Side-chain substitutions in a nanobody against a Bradyrhizobium DUF1330 protein

A surface that mixes hydrophobic and charged groups sets a binder two tasks: it must bury the nonpolar side chains, and it must supply partners for the polar ones that it strips of water. This site, on a DUF1330 domain-containing protein from Bradyrhizobium, combines a hydrophobic N-terminal segment, a helix face, a histidine-bearing loop and strands carrying a glutamate and two arginines.

Target sequence: MIIFPFGFYVLDGKTPVYVGNDLEAQNTVRAWMEANPDQIRLGFDEVGPMQVLTVFQGSDHGASRSRMDQAPLLFETTISGAPDDLEARRRYNDYDAALGGHAELVGLANSRLS

Starting nanobody (VHH) sequence: EVQLVESGGGLVQPGGSLRLSCAASGFKFSQYSMSWVRQAPGKGLEWVATIYEGDDSTDYVDSVKGRFTISRDNAKKSLYLQMNSLRAEDTAVYYCAKHQRYEDGPYTLYRGQGTLVTVSS

The two are predicted to dock like this:
Amino acid sequence: MIIFPFGFYVLDGKTPVYVGNDLEAQNTVRAWMEANPDQIRLGFDEVGPMQVLTVFQGSDHGASRSRMDQAPLLFETTISGAPDDLEARRRYNDYDAALGGHAELVGLANSRLS
Amino acid sequence: EVQLVESGGGLVQPGGSLRLSCAASGFKFSQYSMSWVRQAPGKGLEWVATIYEGDDSTDYVDSVKGRFTISRDNAKKSLYLQMNSLRAEDTAVYYCAKHQRYEDGPYTLYRGQGTLVTVSS
Repeated sequence: MIIFPFGFYVLDGKTPVYVGNDLEAQNTVRAWMEANPDQIRLGFDEVGPMQVLTVFQGSDHGASRSRMDQAPLLFETTISGAPDDLEARRRYNDYDAALGGHAELVGLANSRLS
Repeated sequence: EVQLVESGGGLVQPGGSLRLSCAASGFKFSQYSMSWVRQAPGKGLEWVATIYEGDDSTDYVDSVKGRFTISRDNAKKSLYLQMNSLRAEDTAVYYCAKHQRYEDGPYTLYRGQGTLVTVSS
């Protein structure tokens, strides 16, 4: 049986809910994410050749490992289709913070078109 | 296409050392947490070690703490596992594993084909 050093979560509204840290939890969360694509995709915008995507990741991808007392960083905004100096990934432990970060990165992407 | 190619396995006596390498391609290596997992003959997969993206912090299964060291070189897109003080129970196929994200598809862990480590006198 495999036990991960990180956890797997589903989303209840805007609130992450811990499922577990084993293979069964991973499979449960994967199935839930496959059944609920609209819940996990917080935002998507195309800005010229660039894409800004904000999602709930379903697992704590480890950025919070060094900060054991903090809420897991489960929300992630990325810019893709951009030069390397603009390609960015930002993570948040809060749904609404992630929406704000999404809007900020859309603004940054727009400024690079001009 | 994502590729993970493990190397450095072999036969070693108890107490010996090996260094495993994993060459990665097809993705932005520095943006992903990476793990080593292993499978002993006739057993299921066991997580061994993780190195996290961003700050390169690490975690280990208790049975290897103090003996194994995971590391990475983002410029060479390579992951390493230094294994010291090897024991018979460390005998396994060792897999380099990429932590998948939502945009990568339905997989939560993508692994290579593995490299065999045999610890025997």

All structures and changes in binding described here are computational predictions, not experimental observations. Residues are numbered sequentially along each chain, without an antibody scheme. Each step is compared with the parent, the best design up to that point.

Step 1. The substitution p.Pro106Lys, in CDR3, is predicted to be severely damaging. The proline only grazes target Arg30 and Glu34, yet the lysine variant cannot be placed reliably on the target. Such slight contacts do not explain the loss, though proline may help to hold the loop in shape.

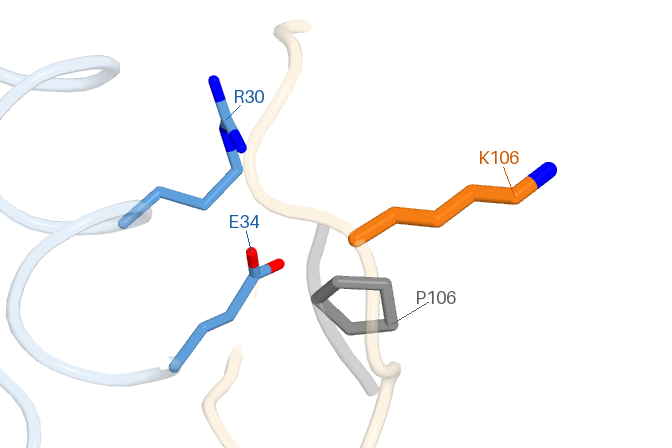
The p.Pro106Lys site beside target Arg30 and Glu34, with the old side chain gray, the new one orange and target residues blue. In every panel, a dashed line is a polar contact in that particular model; the discussion ignores those that don't recur across predictions.

Step 2. With p.Leu109Glu, also in CDR3, the modelled interaction gets much weaker. Leucine rests against target Phe4, whereas glutamate yields no dependable binding geometry. A carboxylate is costly to remove from water and is probably a poor neighbour for this nonpolar ring.

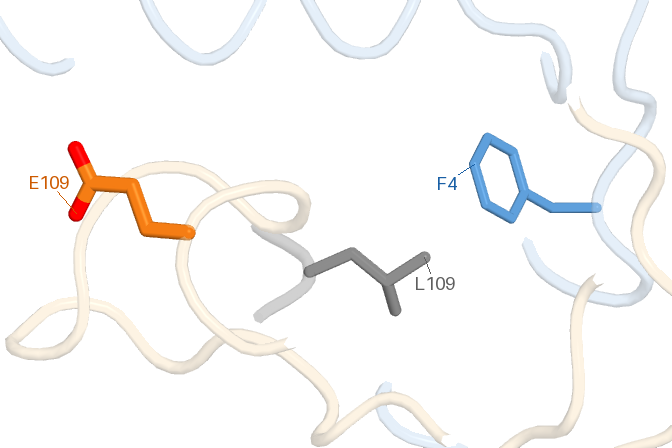
The p.Leu109Glu variant laid onto the parent's pose, with target Phe4.

Step 3. In CDR2, p.Gly54Leu is predicted to be advantageous and gives the new parent. Glycine has no lasting contact here, while leucine lies against target Gly62, Ala63 and Arg91 and forms a backbone-to-backbone hydrogen bond with Gly62. Binder Asp59 also gains a hydrogen bond to target Ser64. The added side chain plausibly fills space between the target's loop and strand.

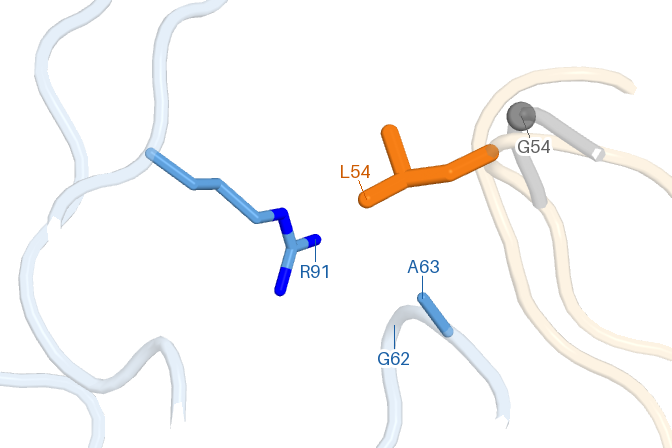
The p.Gly54Leu site with target Gly62, Ala63 and Arg91.

Step 4. The CDR3 pair p.Tyr102Phe + p.Tyr107Lys underperforms in silico. Binder Phe102 still meets target Met33 and Ile40 but loses Val55 and the hydrogen bond from its own backbone to Gln57. Binder Tyr107 touches target Phe8, Arg30 and Ser59 and hydrogen-bonds to Gln57 and Ser59, whereas lysine merely brushes Arg30. Either substitution could be responsible.

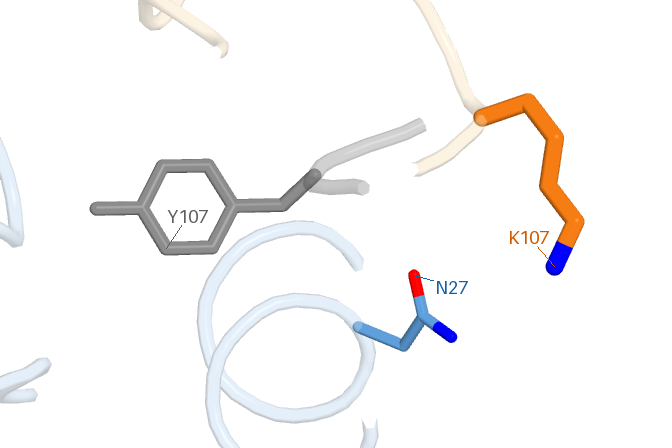
The p.Tyr107Lys site near target Asn27, with the parent laid onto the new pose.

Step 5. Combining p.Tyr52Gln + p.Tyr107Arg is expected to reduce affinity sharply. In the parent, Tyr52 of CDR2 lies along the target loop from His61 to Ser64, and Tyr107 engages target Phe8, Arg30 and Ser59. With both rings replaced by flexible polar chains, no convincing complex emerges. Lost aromatic packing is a likely cause, but it cannot be assigned to one position.

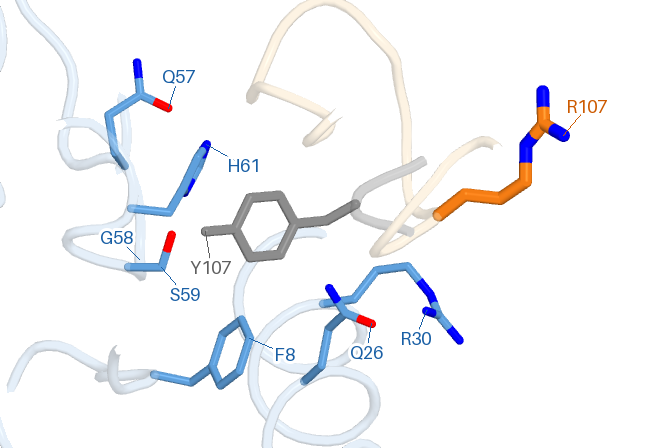
The p.Tyr107Arg site laid onto the parent's pose, near target Phe8, Arg30, Gln57 and Ser59.

Step 6. The variant p.Ser33Arg + p.Thr108Val falls far below the parent in silico. Ser33 of CDR1 hydrogen-bonds to the backbone of target His61; arginine instead forms a salt bridge with target Glu76, close to the like charge of Arg89. In CDR3, valine keeps threonine's contact with target Arg30. The binder shifts, its Tyr52 leaving target His61 and Gly62 and its Glu53 leaving target Arg91, which suggests that arginine is too large here.

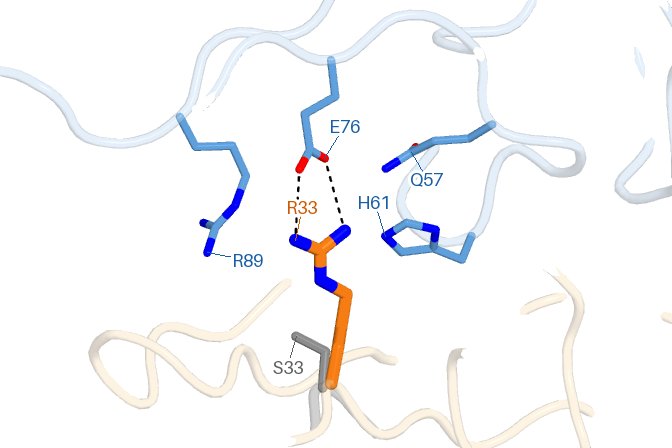
The p.Ser33Arg site with target His61, Glu76 and Arg89, the parent laid onto the new pose.

Step 7. On its own, p.Tyr107His is predicted to be tolerated, with no clear change, so the parent stays. Histidine keeps none of the tyrosine's steady contacts, but binder Thr108 gains a hydrogen bond to target Gln26, and binder Gln31 reaches target Arg89. These gains may compensate, and the tyrosine's many contacts appear to be dispensable in this setting.

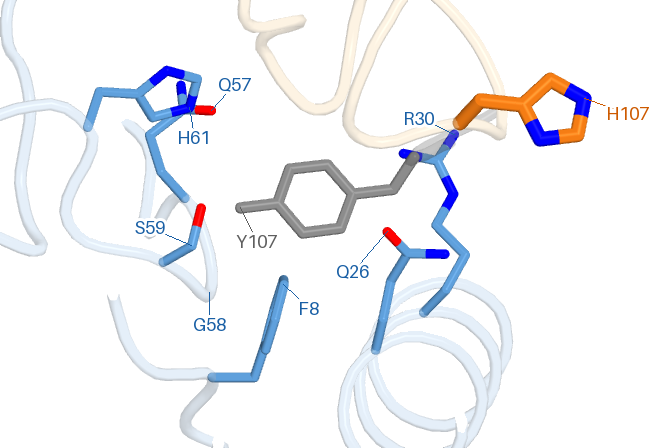
The p.Tyr107His site among target Phe8, Gln26, Arg30 and Ser59.

Step 8. With p.Tyr52Phe + p.Arg101Gln, the modelled interaction gets weaker. Phenylalanine preserves the contacts along the target loop and adds Pro5. In CDR3, glutamine removes a positive charge near target Arg89 and Arg91 and hydrogen-bonds to His61. These local changes look favorable and do not explain the result. The cost may lie elsewhere, since binder Leu45 and Gln100 lose backbone hydrogen bonds to target Ile2 and His61, respectively.

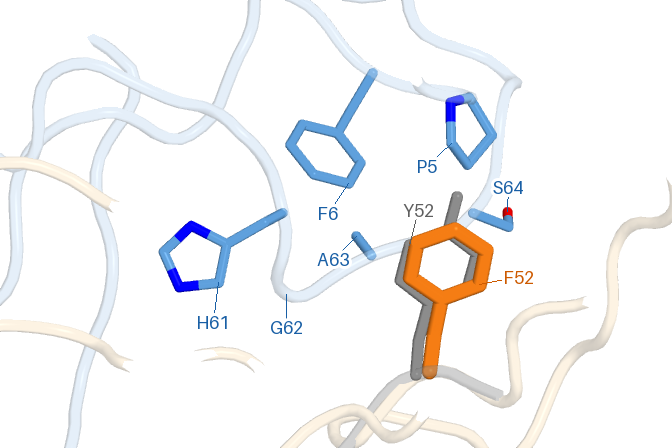
The p.Tyr52Phe site with target Pro5, Phe6 and His61 through Ser64.

Step 9. The pair p.Leu54Gly + p.Arg101His is predicted to be harmful. Histidine hydrogen-bonds to target Arg89 and Arg91, where arginine faces like charges, but the return to glycine gives up leucine's hold on target Gly62, Ala63 and Arg91. Given step 3, that reversal probably contributes, and the effect of histidine alone remains unknown.

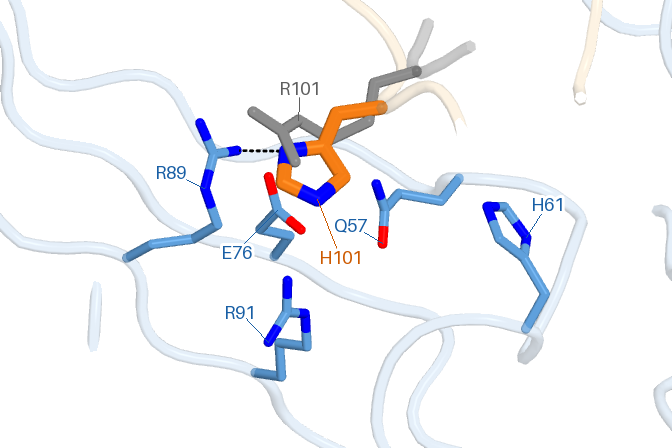
The p.Arg101His site with target Glu76, Arg89 and Arg91.

Step 10. In CDR3, p.Glu103Asn + p.Thr108Ser is predicted to be harmless but no improvement, and is not kept. Asparagine removes a negative charge near target Glu76 while losing a hydrogen bond to Gln57. Serine gives up threonine's contact with target Arg30 and only skims Gln26. Reduced repulsion may offset the lost contacts.

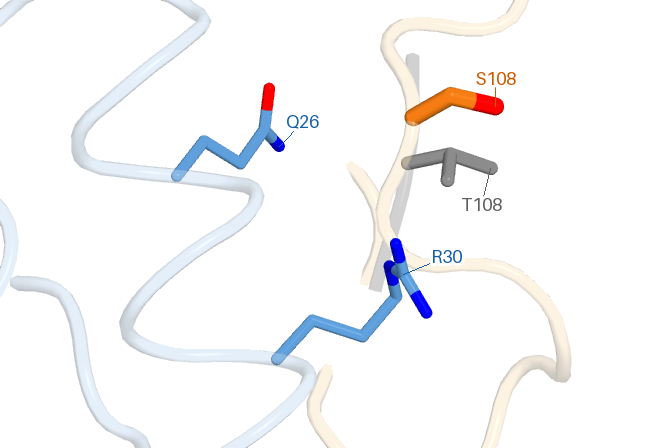
The p.Thr108Ser site with target Gln26 and Arg30.

Step 11. The variant p.Ser57Thr + p.Gln100Pro outperforms the parent in silico and replaces it. Position 57 of CDR2 stays at the fringe of the interface, and proline in CDR3 keeps glutamine's backbone hydrogen bond to target His61, so direct contacts explain little. Elsewhere, binder Tyr52 gains target Phe6 and binder Tyr107 gains target Val29, although binder Leu54 loses some packing. Proline may stiffen the loop usefully, but neither substitution is tested alone.

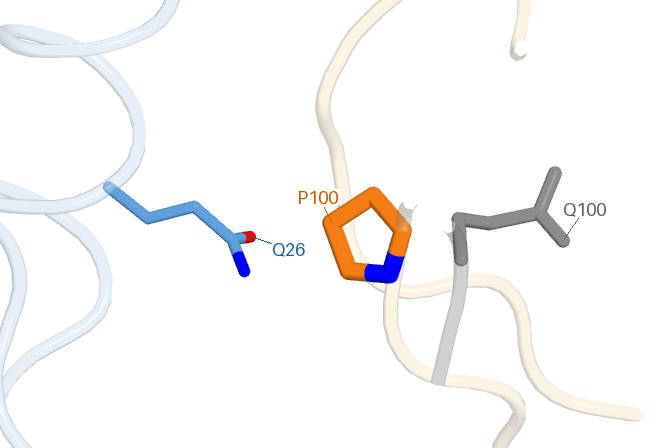
The p.Gln100Pro site with target Gln26.

Step 12. Introducing p.Leu109Gln is expected to reduce affinity greatly. Leucine contacts target Phe4 and hydrogen-bonds through its backbone to Gln26, whereas glutamine scarcely reaches either. Because a neutral amide fares badly, as the charged glutamate does in step 2, the likely problem is the loss of hydrophobic character.

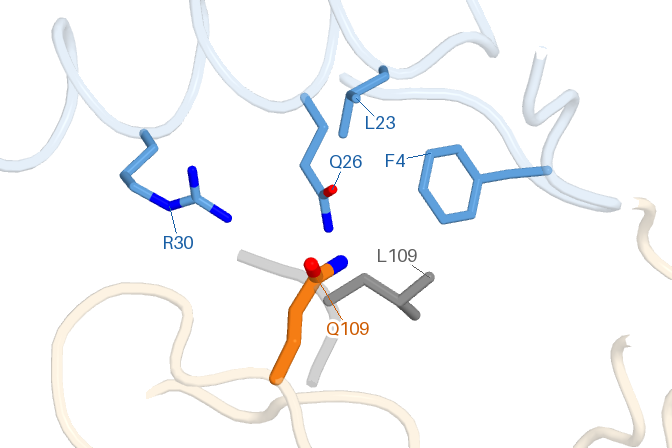
The p.Leu109Gln site with target Phe4, Leu23 and Gln26.

Step 13. For p.Thr58Asn + p.Arg101Leu, the prediction is severe damage, and no reliable bound arrangement is found. Thr58 of CDR2 hardly meets target Ser64, while binder Arg101 in this parent forms a salt bridge with target Glu76 despite nearby Arg89 and Arg91. Placing leucine among these charges is the more obvious liability, though asparagine may contribute.

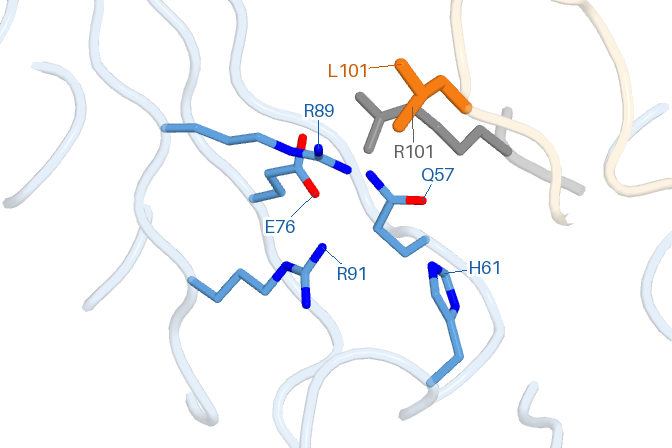
The p.Arg101Leu site laid onto the parent's pose, with target Glu76, Arg89 and Arg91.

Step 14. The pair p.Tyr107Met + p.Leu109Ile underperforms by a wide margin in silico. Methionine still lies against target Val29, Arg30 and Met33 but lacks tyrosine's hydrogen bonds to Gln57 and Ser59. Isoleucine retains target Phe4 but loses the backbone hydrogen bond to Gln26. Since histidine is tolerated at binder position 107 in an earlier parent, isoleucine's different branching may share the blame.

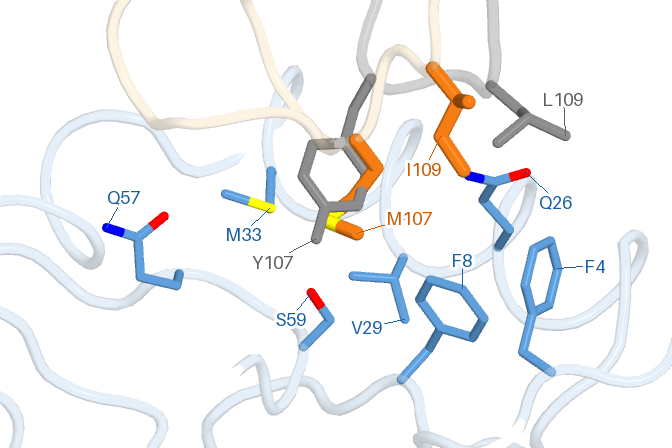
The p.Tyr107Met + p.Leu109Ile sites with target Phe4, Gln26, Val29, Met33 and Ser59.

Step 15. In CDR1, p.Gln31Trp is expected to enhance affinity and is carried forward. Glutamine touches and hydrogen-bonds to target Arg89. Tryptophan covers both Arg89 and Thr78 of the target, and its backbone now supplies the hydrogen bond. A broad indole ring suits an arginine neighbour and probably buries more of the strand surface.

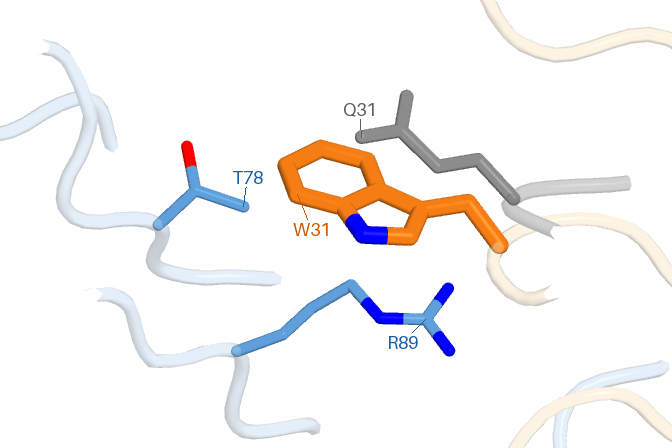
The p.Gln31Trp site with target Thr78 and Arg89.

Step 16. With p.Tyr102Leu, the modelled interaction becomes far weaker. Leucine keeps target Ile40 and Val55 but loses Met33 and the backbone hydrogen bond to Gln57. Binder framework residues Leu45 and Trp47 also lose contact with target Ile2 and Phe4, respectively. Hydrophobicity alone seems insufficient here, and tyrosine's length and shape may help to seat the binder.

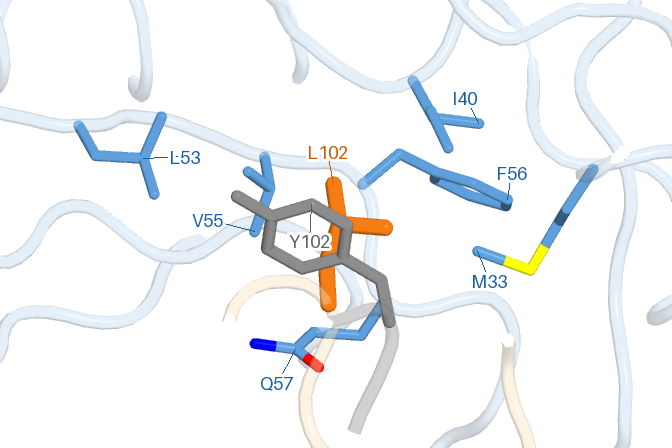
The p.Tyr102Leu site with target Met33, Ile40, Val55 and Gln57.

Step 17. The combination p.Glu53Asp + p.Gly105Tyr is predicted to be helpful and becomes the parent. In CDR2, the shorter aspartate gives up some packing but keeps salt bridges to target Arg89 and Arg91, still near the like charge of Glu76. In CDR3, tyrosine leans on target Glu34, where glycine has no stable contact. Binder Asp59 also gains a salt bridge with target Arg65. Either substitution, or both, may supply the benefit.

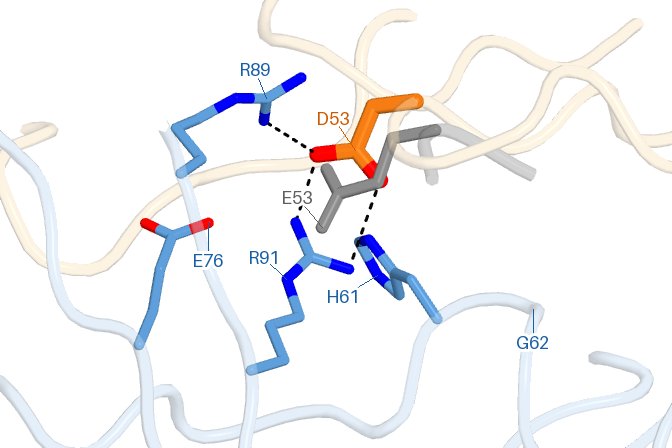
The p.Glu53Asp site with target Glu76, Arg89 and Arg91.

Step 18. The variant p.Leu54Ile + p.His99Met underperforms in silico and is set aside. Isoleucine keeps target Arg91 and adds Arg89. In CDR3, methionine retains target Phe4 and Phe6 but loses His61, and binder Ser33 loses its hydrogen bond to that same residue. A looser grip on target His61 is a plausible cause, though the two substitutions are not separated.

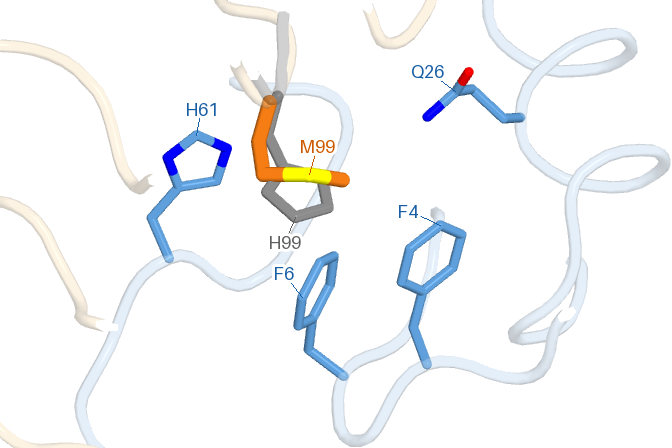
The p.His99Met site with target Phe4, Phe6 and His61.

The best design of the series comes from step 17 and far outperforms the starting nanobody in silico, with a confidently modelled interface. It carries p.Gln31Trp + p.Glu53Asp + p.Gly54Leu + p.Ser57Thr + p.Gln100Pro + p.Gly105Tyr.

Final sequence: EVQLVESGGGLVQPGGSLRLSCAASGFKFSWYSMSWVRQAPGKGLEWVATIYDLDDTTDYVDSVKGRFTISRDNAKKSLYLQMNSLRAEDTAVYYCAKHPRYEDYPYTLYRGQGTLVTVSS

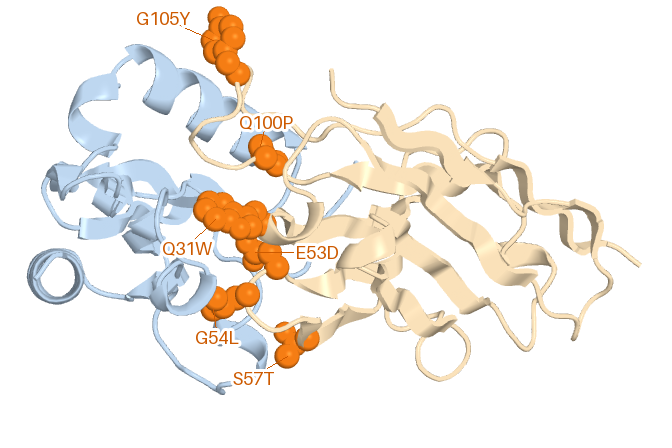
The whole final complex, with the target pale blue, the binder pale orange and side chains that differ from the start as orange spheres.

Against this target, the predictions favor closely fitted cover for the hydrophobic patches. The clearest needs are binder Leu109 against target Phe4 and binder Tyr102 against target Ile40 and Val55, while framework Val37, Leu45 and Trp47 enclose target Ile2. Near the target's strand arginines, a large aromatic residue at binder position 31 and leucine at 54 each help as single substitutions.

For the polar regions, the favored binder has an acid at 53 facing target Arg89 and Arg91, and an arginine at 101 facing target Glu76. It surrounds target His61 with a small Ser33 and the rings of Tyr52 and His99. These preferences, like those for binder Thr57, Pro100 and Tyr105, rest on paired substitutions and are less certain. Binder Pro106 is best retained, and position 107 fares best as tyrosine or histidine. The predictions argue against polar side chains at binder position 109, leucine at 102, lysine at 106 and probably a bulky residue at 33, even one that offers a new salt bridge.